Editing a minibinder against a DUF4352 protein

The target is a DUF4352 domain-containing protein from Gulosibacter sp. 10.

Target sequence: MAETERPRYTYDYAETAEEETAVESELDTYAVGETVELTDTIITIDSIEPVESFPMECMDTYYPPQGRSLFAVHATVTNTGNEVIYPDGQLLGSTWVTWRADDDTEMNYAFPGCTLAGEPQNGLMNGETASFPMLIESAGDAQPGWVEFDDASSAYPIVIILQEGLEVVFE

Starting binder, 68 residues: SISVRELINRLKRVLRGYEVVIIVGGREYTLDEIYEIFRRNGVHSLPQPSKKREALRILAERLDRVLQ

In silico complex, binder last:
């Protein structure tokens, strides 16, 4: 069974040190509640709520560091790929995930080292679906703006807008 | 911060359809070669990237430093 050669993905450190200009395009943007298809997953952001703290399975309660605002994101993910997926708010299957506040600062994905209440403890196999919480934090009072999926199927990030009416320009 | 192993595993997952090659100082390195170089030189953690190009830049920058 002859397979095509894998294409090379080359990163040249000396040639990519310069800042690249964003290419104007119509980006694939979605809203909370819409289902988004990625290379090996299907994801829907079901809701985002500000919270003061969040319960954990193996310890009492997670509190954000002082000076951060905490948000609970509820997402539904289906594994459509060939590998087991462990739900992760930074890497969903083969897709890199970045959370942005509405002031364009990166939001922290809180990984408290303990399973969150309601978080599945097992990986998702092909065809399985799980709903789970994720915790994201902004500096100060900045609100969630959008989430970027850096997916192999697209030259540009696929985006879910987390705040109704927000317009985003990507570089 | 992120462990070198985790970063490389994430890149392998994201770019699983590709043969990933990083060029530093005119030489080509695979992700496995970079992992071994870092392991031998005591590099175990790196800054947390937000996307795959930043992850590649972080690997290349640290590799360049180690090879000096």
């Amino acid at each position: 069974m002859a397979e095509t050669e894998r294409p090379r993905y080359t990163y040249d450190y000396a040639e990519t040190a310069e800042e690249e200009t964003a290419v104007e395009s119509e980006l694939d943007t979605y809203a909370v509640g819409e289902t988004v298809e990625l290379t090996d997953t299907i994801i829907t952001i079901d809701s985002i709520e500000p919270v003061e703290s969040f319960p954990m399975e193996c310890m009492d309660t997670y509190y954000p560091p002082q000076g951060r605002s905490l948000f609970a994101v509820h997402a539904t993910v289906t594994n459509t790929g060939n590998e087991v997926i462990y739900p992760d708010g930074q890497l969903l299957g083969s897709t890199w995930v970045t959370w942005r506040a509405d002031d364009d600062t990166e939001m922290n994905y809180a990984f408290p080292g303990c399973t969150l209440a309601g978080e599945p403890q097992n990986g998702l196999m092909n065809g399985e679906t799980a709903s789970f919480p994720m915790l994201i934090e902004s500096a100060g009072d900045a609100q969630p703006g959008w989430v970027e999926f850096d997916d192999a199927s697209s030259a540009y990030p696929i985006v879910i807008i987390l705040q109704e009416g927000l317009e985003v320009v990507f570089e | 911060s992120i462990s070198v192993r985790e970063l490389i595993n994430r890149l392998k997952r994201v770019l699983r359809g590709y043969e990933v090659v990083i060029i530093v100082g005119g030489r080509e390195y695979t992700l496995d070669e970079i992992y071994e170089i870092f392991r031998r030189n005591g590099v175990h953690s790196l800054p947390q990237p937000s996307k795959k190009r930043e992850a590649l830049r972080i690997l290349a920058e640290r590799l360049d430093r180690v090879l000096q």

All structures and binding outcomes here are computed predictions, with no experiment behind them.

The first step is Tyr18Val, in a binder loop. The starting design has no reliable pose, so the tyrosine has no known partners. Predicted affinity decreases. The valine version cannot be placed either, leaving no contacts to explain the drop.

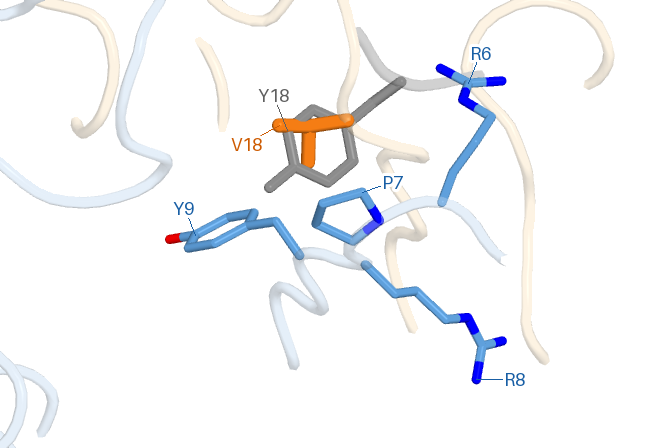
Tyr18Val near target Arg6 through Tyr9, with the old side chain gray, the new one orange and target residues blue. In every panel, a dashed line is a polar contact in that particular model; the discussion ignores those that don't recur across predictions.

Step 2 returns to the unplaced starting design with Lys51Tyr/Lys52His, where a loop enters the binder's third helix. Predicted affinity increases sharply, making this the best design so far. A defined pose appears: Tyr51 rests against target Asp150 and Pro157, while His52 hydrogen bonds to target Tyr9, Asp150 and the backbone of Ser154. Rings probably fit this patch better than flexible lysines, though the edits share the credit.

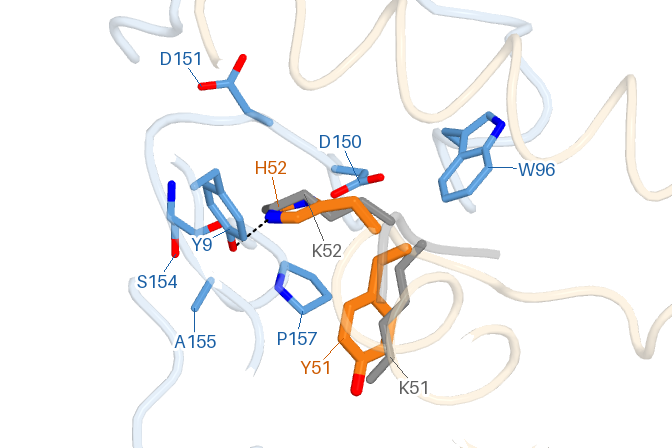
Lys51Tyr/Lys52His among target Tyr9, Asp150, Ser154 and Pro157.

Step 3 tries Arg16His/Glu19Trp/Tyr51Arg. Loop residue Arg16 forms a salt bridge with target Asp40, Glu19 in the first strand pairs its backbone with target Pro7 and Tyr9, and Tyr51 lies against target Asp150 and Pro157. By the model, binding becomes far less likely. Trp19 and Arg51 keep their predecessors' partners, but His16 trades the salt bridge for a hydrogen bond to target Ser94, and His52 loses its bond to target Tyr9. Weaker polar anchoring may be responsible.

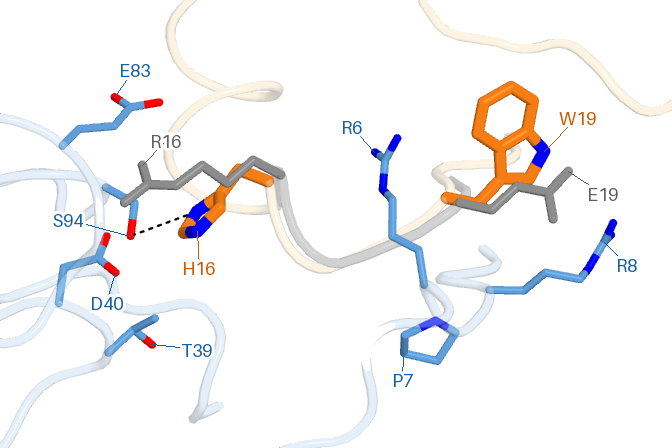
Arg16His and Glu19Trp with target Pro7, Arg8, Asp40 and Ser94.

Next comes Glu19Val/His52Leu. Besides pairing strands, Glu19 touches target Arg8, while His52 bonds to target Tyr9, Asp150 and Ser154. Predicted affinity decreases steeply, and the pose becomes uncertain. Leucine's side chain cannot hydrogen bond, a plausible cause, although the valine may contribute.

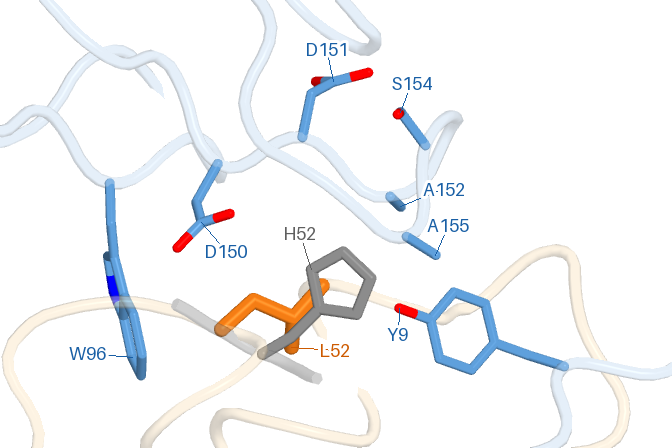
His52Leu beside target Tyr9, Asp150 and Ser154.

Step 5, Arg10Val/Arg53Leu/Ala55Pro, touches the binder's first and third helices. Arg10 and Ala55 both contact target Trp96, and Arg53 contacts target Ala155. The model finds this variant much less likely to bind. The pose shifts, Val10 and Pro55 make no lasting contact, Leu53 only grazes target Tyr9, and Arg16 loses its salt bridge. Shorter side chains at 10 and 53 may fall out of reach, and proline may distort the helix.

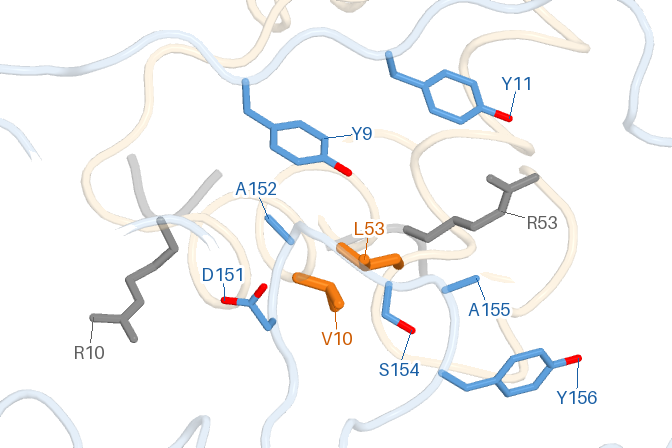
Arg10Val and Arg53Leu near target Tyr9, Asp151 and Ala155.

Step 6 is Val14Phe/Tyr51Ser. Val14, in the first helix, sits against target Asp151, and Tyr51 against target Asp150 and Pro157. There is a large decrease in predicted affinity, with no dependable pose. Phenylalanine could crowd the interface, or serine could leave too much of it uncovered.

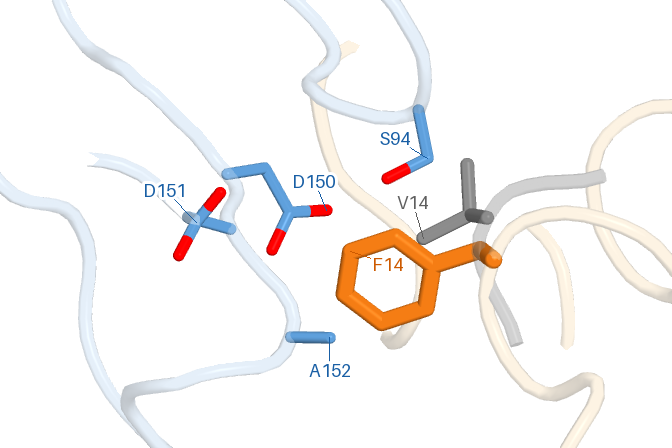
Val14Phe next to target Asp150, Asp151 and Ala152.

Step 7 makes a single edit, Ile22Trp, at a first-strand residue that leans on target Tyr11. Predicted affinity decreases. Tryptophan touches the same tyrosine and finds no new partner, so the contacts do not explain the loss.

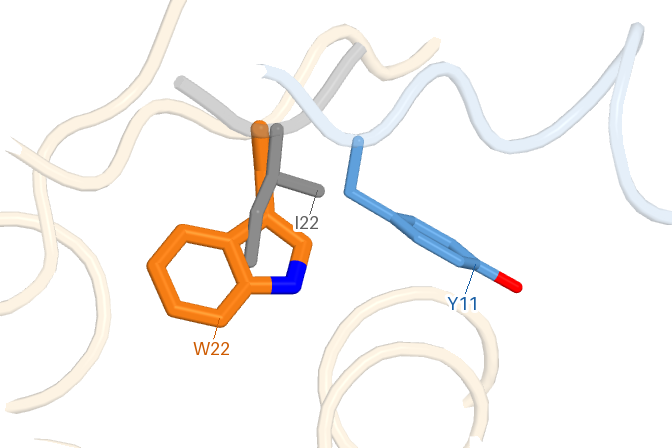
Ile22Trp beside target Tyr11.

In step 8, Arg53Ile/Leu56Ile alters the third helix, where Arg53 meets target Ala155 and Leu56 lies across target Tyr9 and Tyr11. The result is far less likely to bind, by the model. Both isoleucines reach target Tyr11, but Ile22 loses it, and position 53 leaves Ala155. Side chains that branch close to the backbone suit helices poorly and may disturb the packing.

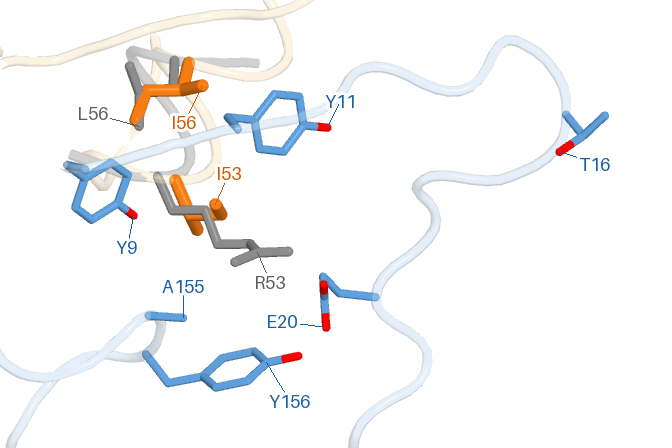
Arg53Ile/Leu56Ile with target Tyr9, Tyr11, Glu20 and Ala155.

Step 9, Tyr51Ser/His52Trp, replaces the pair around target Asp150, which also reaches Pro157, Tyr9 and Ser154. Predicted affinity decreases greatly. Trp52 adds contacts with target Trp96 and Ala152 and still hydrogen bonds to Asp150, but the bonds to Tyr9 and Ser154 disappear. Ser51 hardly reaches the target. Extra bulk at 52 apparently cannot replace the original pair's fit.

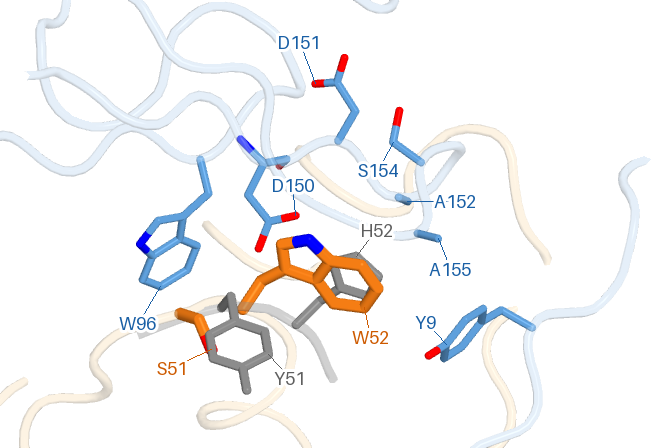
Tyr51Ser/His52Trp among target Tyr9, Trp96, Asp150 and Ser154.

Step 10 combines Glu19Trp/Glu28Tyr/Ala60Gln. Glu19 touches target Arg8, Glu28 in the second strand forms a salt bridge with it, and Ala60 in the third helix nestles against target Tyr11 and Tyr13. Modelled binding becomes much less likely. Trp19 now touches target Arg6, and Tyr28 loses the salt bridge. Gln60 keeps both tyrosines, but binder Ile23 and Asp64 let go of target Tyr13. Removing acids near the arginine probably hurts, and glutamine may push the helix outward.

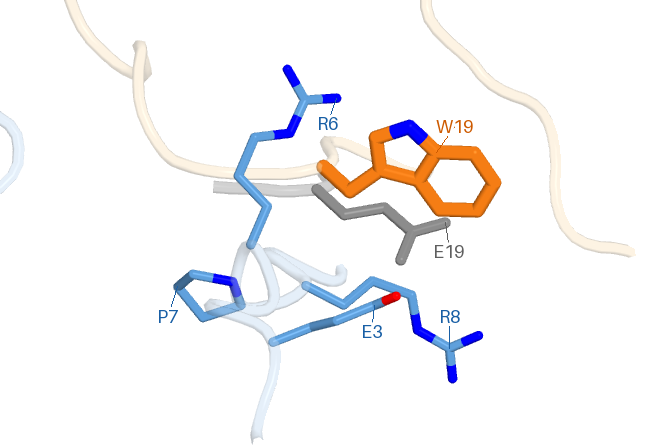
Glu19Trp near target Arg6, Pro7 and Arg8.

Step 11 is Arg16Lys/Tyr18Val. In this loop, Arg16 pairs with target Asp40, while Tyr18 covers target Pro7 and Tyr9 and bonds through its backbone to Arg6. Predicted affinity decreases. Lys16 bridges to both target Asp40 and Glu83, and Val18 keeps the same partners, yet Val14 and Glu19 lose their packing on target Asp151 and Arg8. Since Tyr18Val also fared worse alone, the smaller side chain is a reasonable suspect.

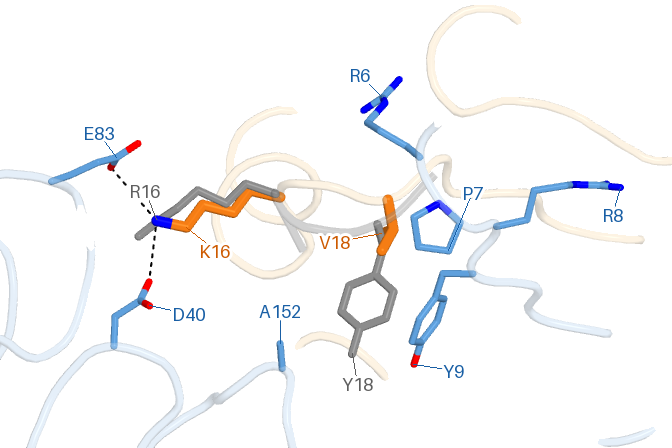
Arg16Lys/Tyr18Val with target Pro7, Tyr9, Asp40 and Glu83.

Step 12 is Ile23Leu, in the first strand. The isoleucine touches target Thr10 and Asp12, and its backbone pairs with target Tyr11 and Tyr13. Predicted affinity increases, and this becomes the best design so far. Leucine keeps the pairing and Asp12, while Val21 takes over target Thr10 and Val14 gains target Trp96. Moving the side chain's branch outward may let the binder settle more comfortably.

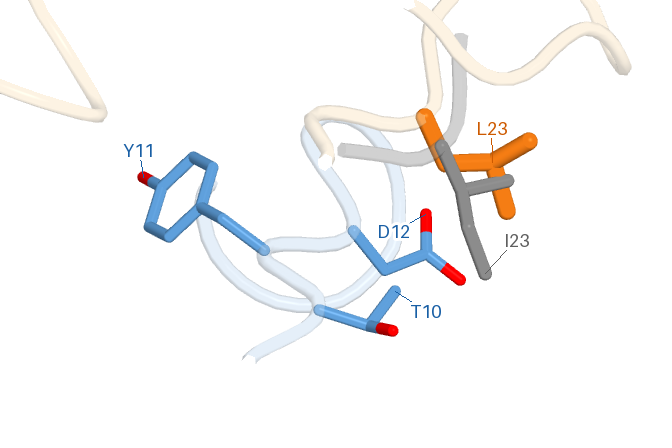
Ile23Leu alongside target Thr10, Tyr11 and Asp12.

Step 13 tests Arg13Trp in the first helix, where the arginine hydrogen bonds to target Thr95. The model rates binding as less likely. The new ring packs against target Trp96, but the hydrogen bond goes and Val14 loses its own contact with Trp96. That seems a poor exchange.

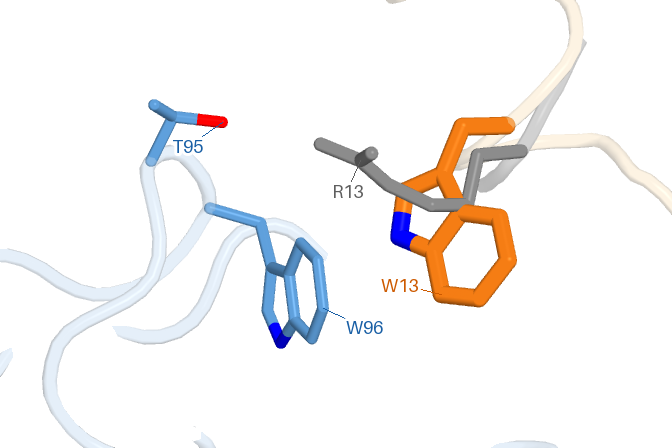
Arg13Trp beside target Thr95 and Trp96.

Step 14 brings Val21Ile/Gly25Arg/Leu56Met. Val21 pairs its backbone with target Tyr9 and Tyr11 and touches Thr10, loop residue Gly25 has no regular partner, and Leu56 rests on those same tyrosines. Predicted affinity increases, so all three edits are kept. Ile21 and Met56 retain the old partners, and Arg25 makes no stable contact. Elsewhere, Arg10 gains a backbone hydrogen bond to target Trp96 and Arg13 packs against it, while Ile22 leaves target Tyr11. Subtle repacking may explain the gain, but no edit is isolated.

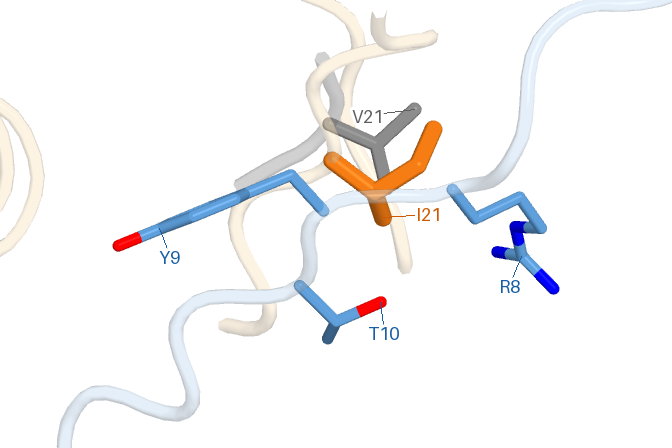
Val21Ile alongside target Arg8, Tyr9 and Thr10.

Step 15 is Arg53His/Met56Arg. Arg53 now forms a salt bridge with target Glu20 as well as touching Ala155, and Met56 covers target Tyr9 and Tyr11. Predicted affinity decreases dramatically, and the model cannot settle on a pose. Histidine is probably too short and too weakly charged for the bridge, while Arg56 would put a charge into a hydrophobic contact.

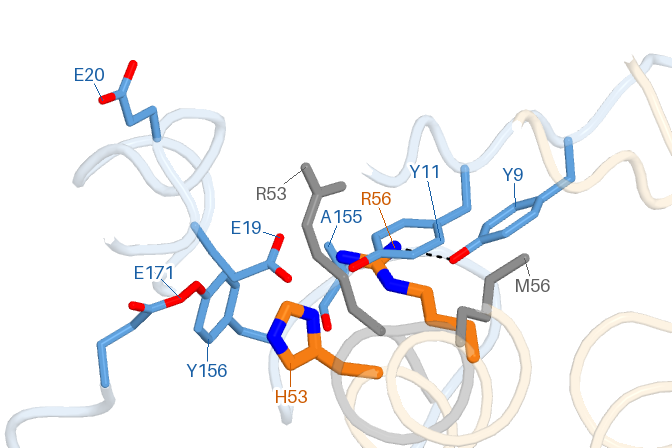
Arg53His/Met56Arg among target Tyr9, Tyr11, Glu20 and Ala155.

Step 16 applies Arg16Ser/Leu23Lys/Met56Gly. Arg16 bridges to target Asp40 and Glu83, Leu23 pairs with the target strand and touches Asp12, and Met56 lies on target Tyr9 and Tyr11. By the model, this design is far less likely to bind, and it has no trustworthy pose. Serine gives up the charge and glycine the packing, either of which could be enough; lysine's part is unclear.

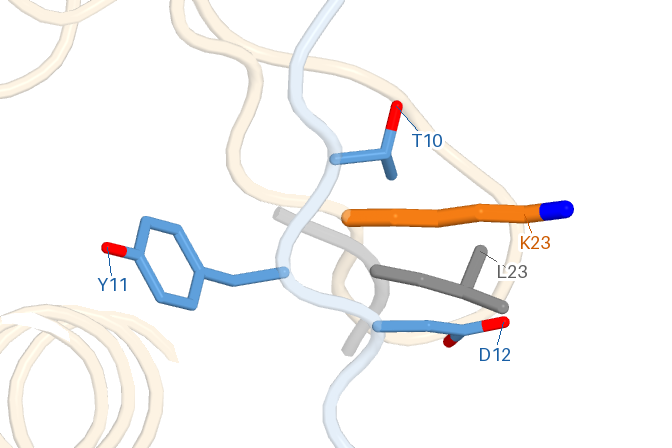
Leu23Lys next to target Thr10, Tyr11 and Asp12.

The best design overall comes from step 14 and carries Val21Ile/Ile23Leu/Gly25Arg/Lys51Tyr/Lys52His/Leu56Met. It has a confidently modelled interface and far higher predicted affinity than the start.

Final sequence: SISVRELINRLKRVLRGYEVIILVRGREYTLDEIYEIFRRNGVHSLPQPSYHREAMRILAERLDRVLQ

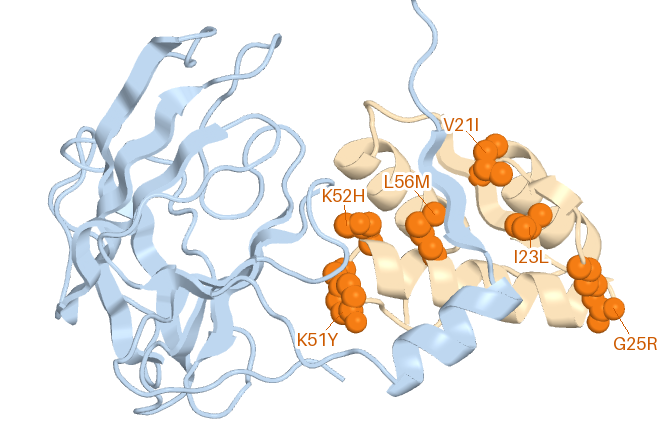
The final complex, with the target pale blue, the binder pale orange and side chains that differ from the start as orange spheres.

The predictions favor a binder that lays a strand along target Pro7 to Tyr13, pairing through the backbone at binder positions 19, 21 and 23, with medium hydrophobic side chains at the latter two. The target's Tyr9, Tyr11 and Tyr13 take nonpolar cover from binder Tyr18, methionine or leucine at 56, and small Ala60. Around target Asp150, the favored pair is a packing tyrosine at 51 and a hydrogen-bonding histidine at 52, while binder Arg10, Arg13 and Val14 gather around target Trp96.

Complementary charges complete the modelled interface: binder Arg16 for target Asp40 and Glu83, Arg53 and Arg57 for target Glu20, and Glu28 for target Arg8. Though many edits were tested only in combination, the predictions argue against removing these charges, breaking up the 51 and 52 pair, putting proline or glycine into the third helix, or adding bulky aromatics at binder positions 13, 14, 19 and 22.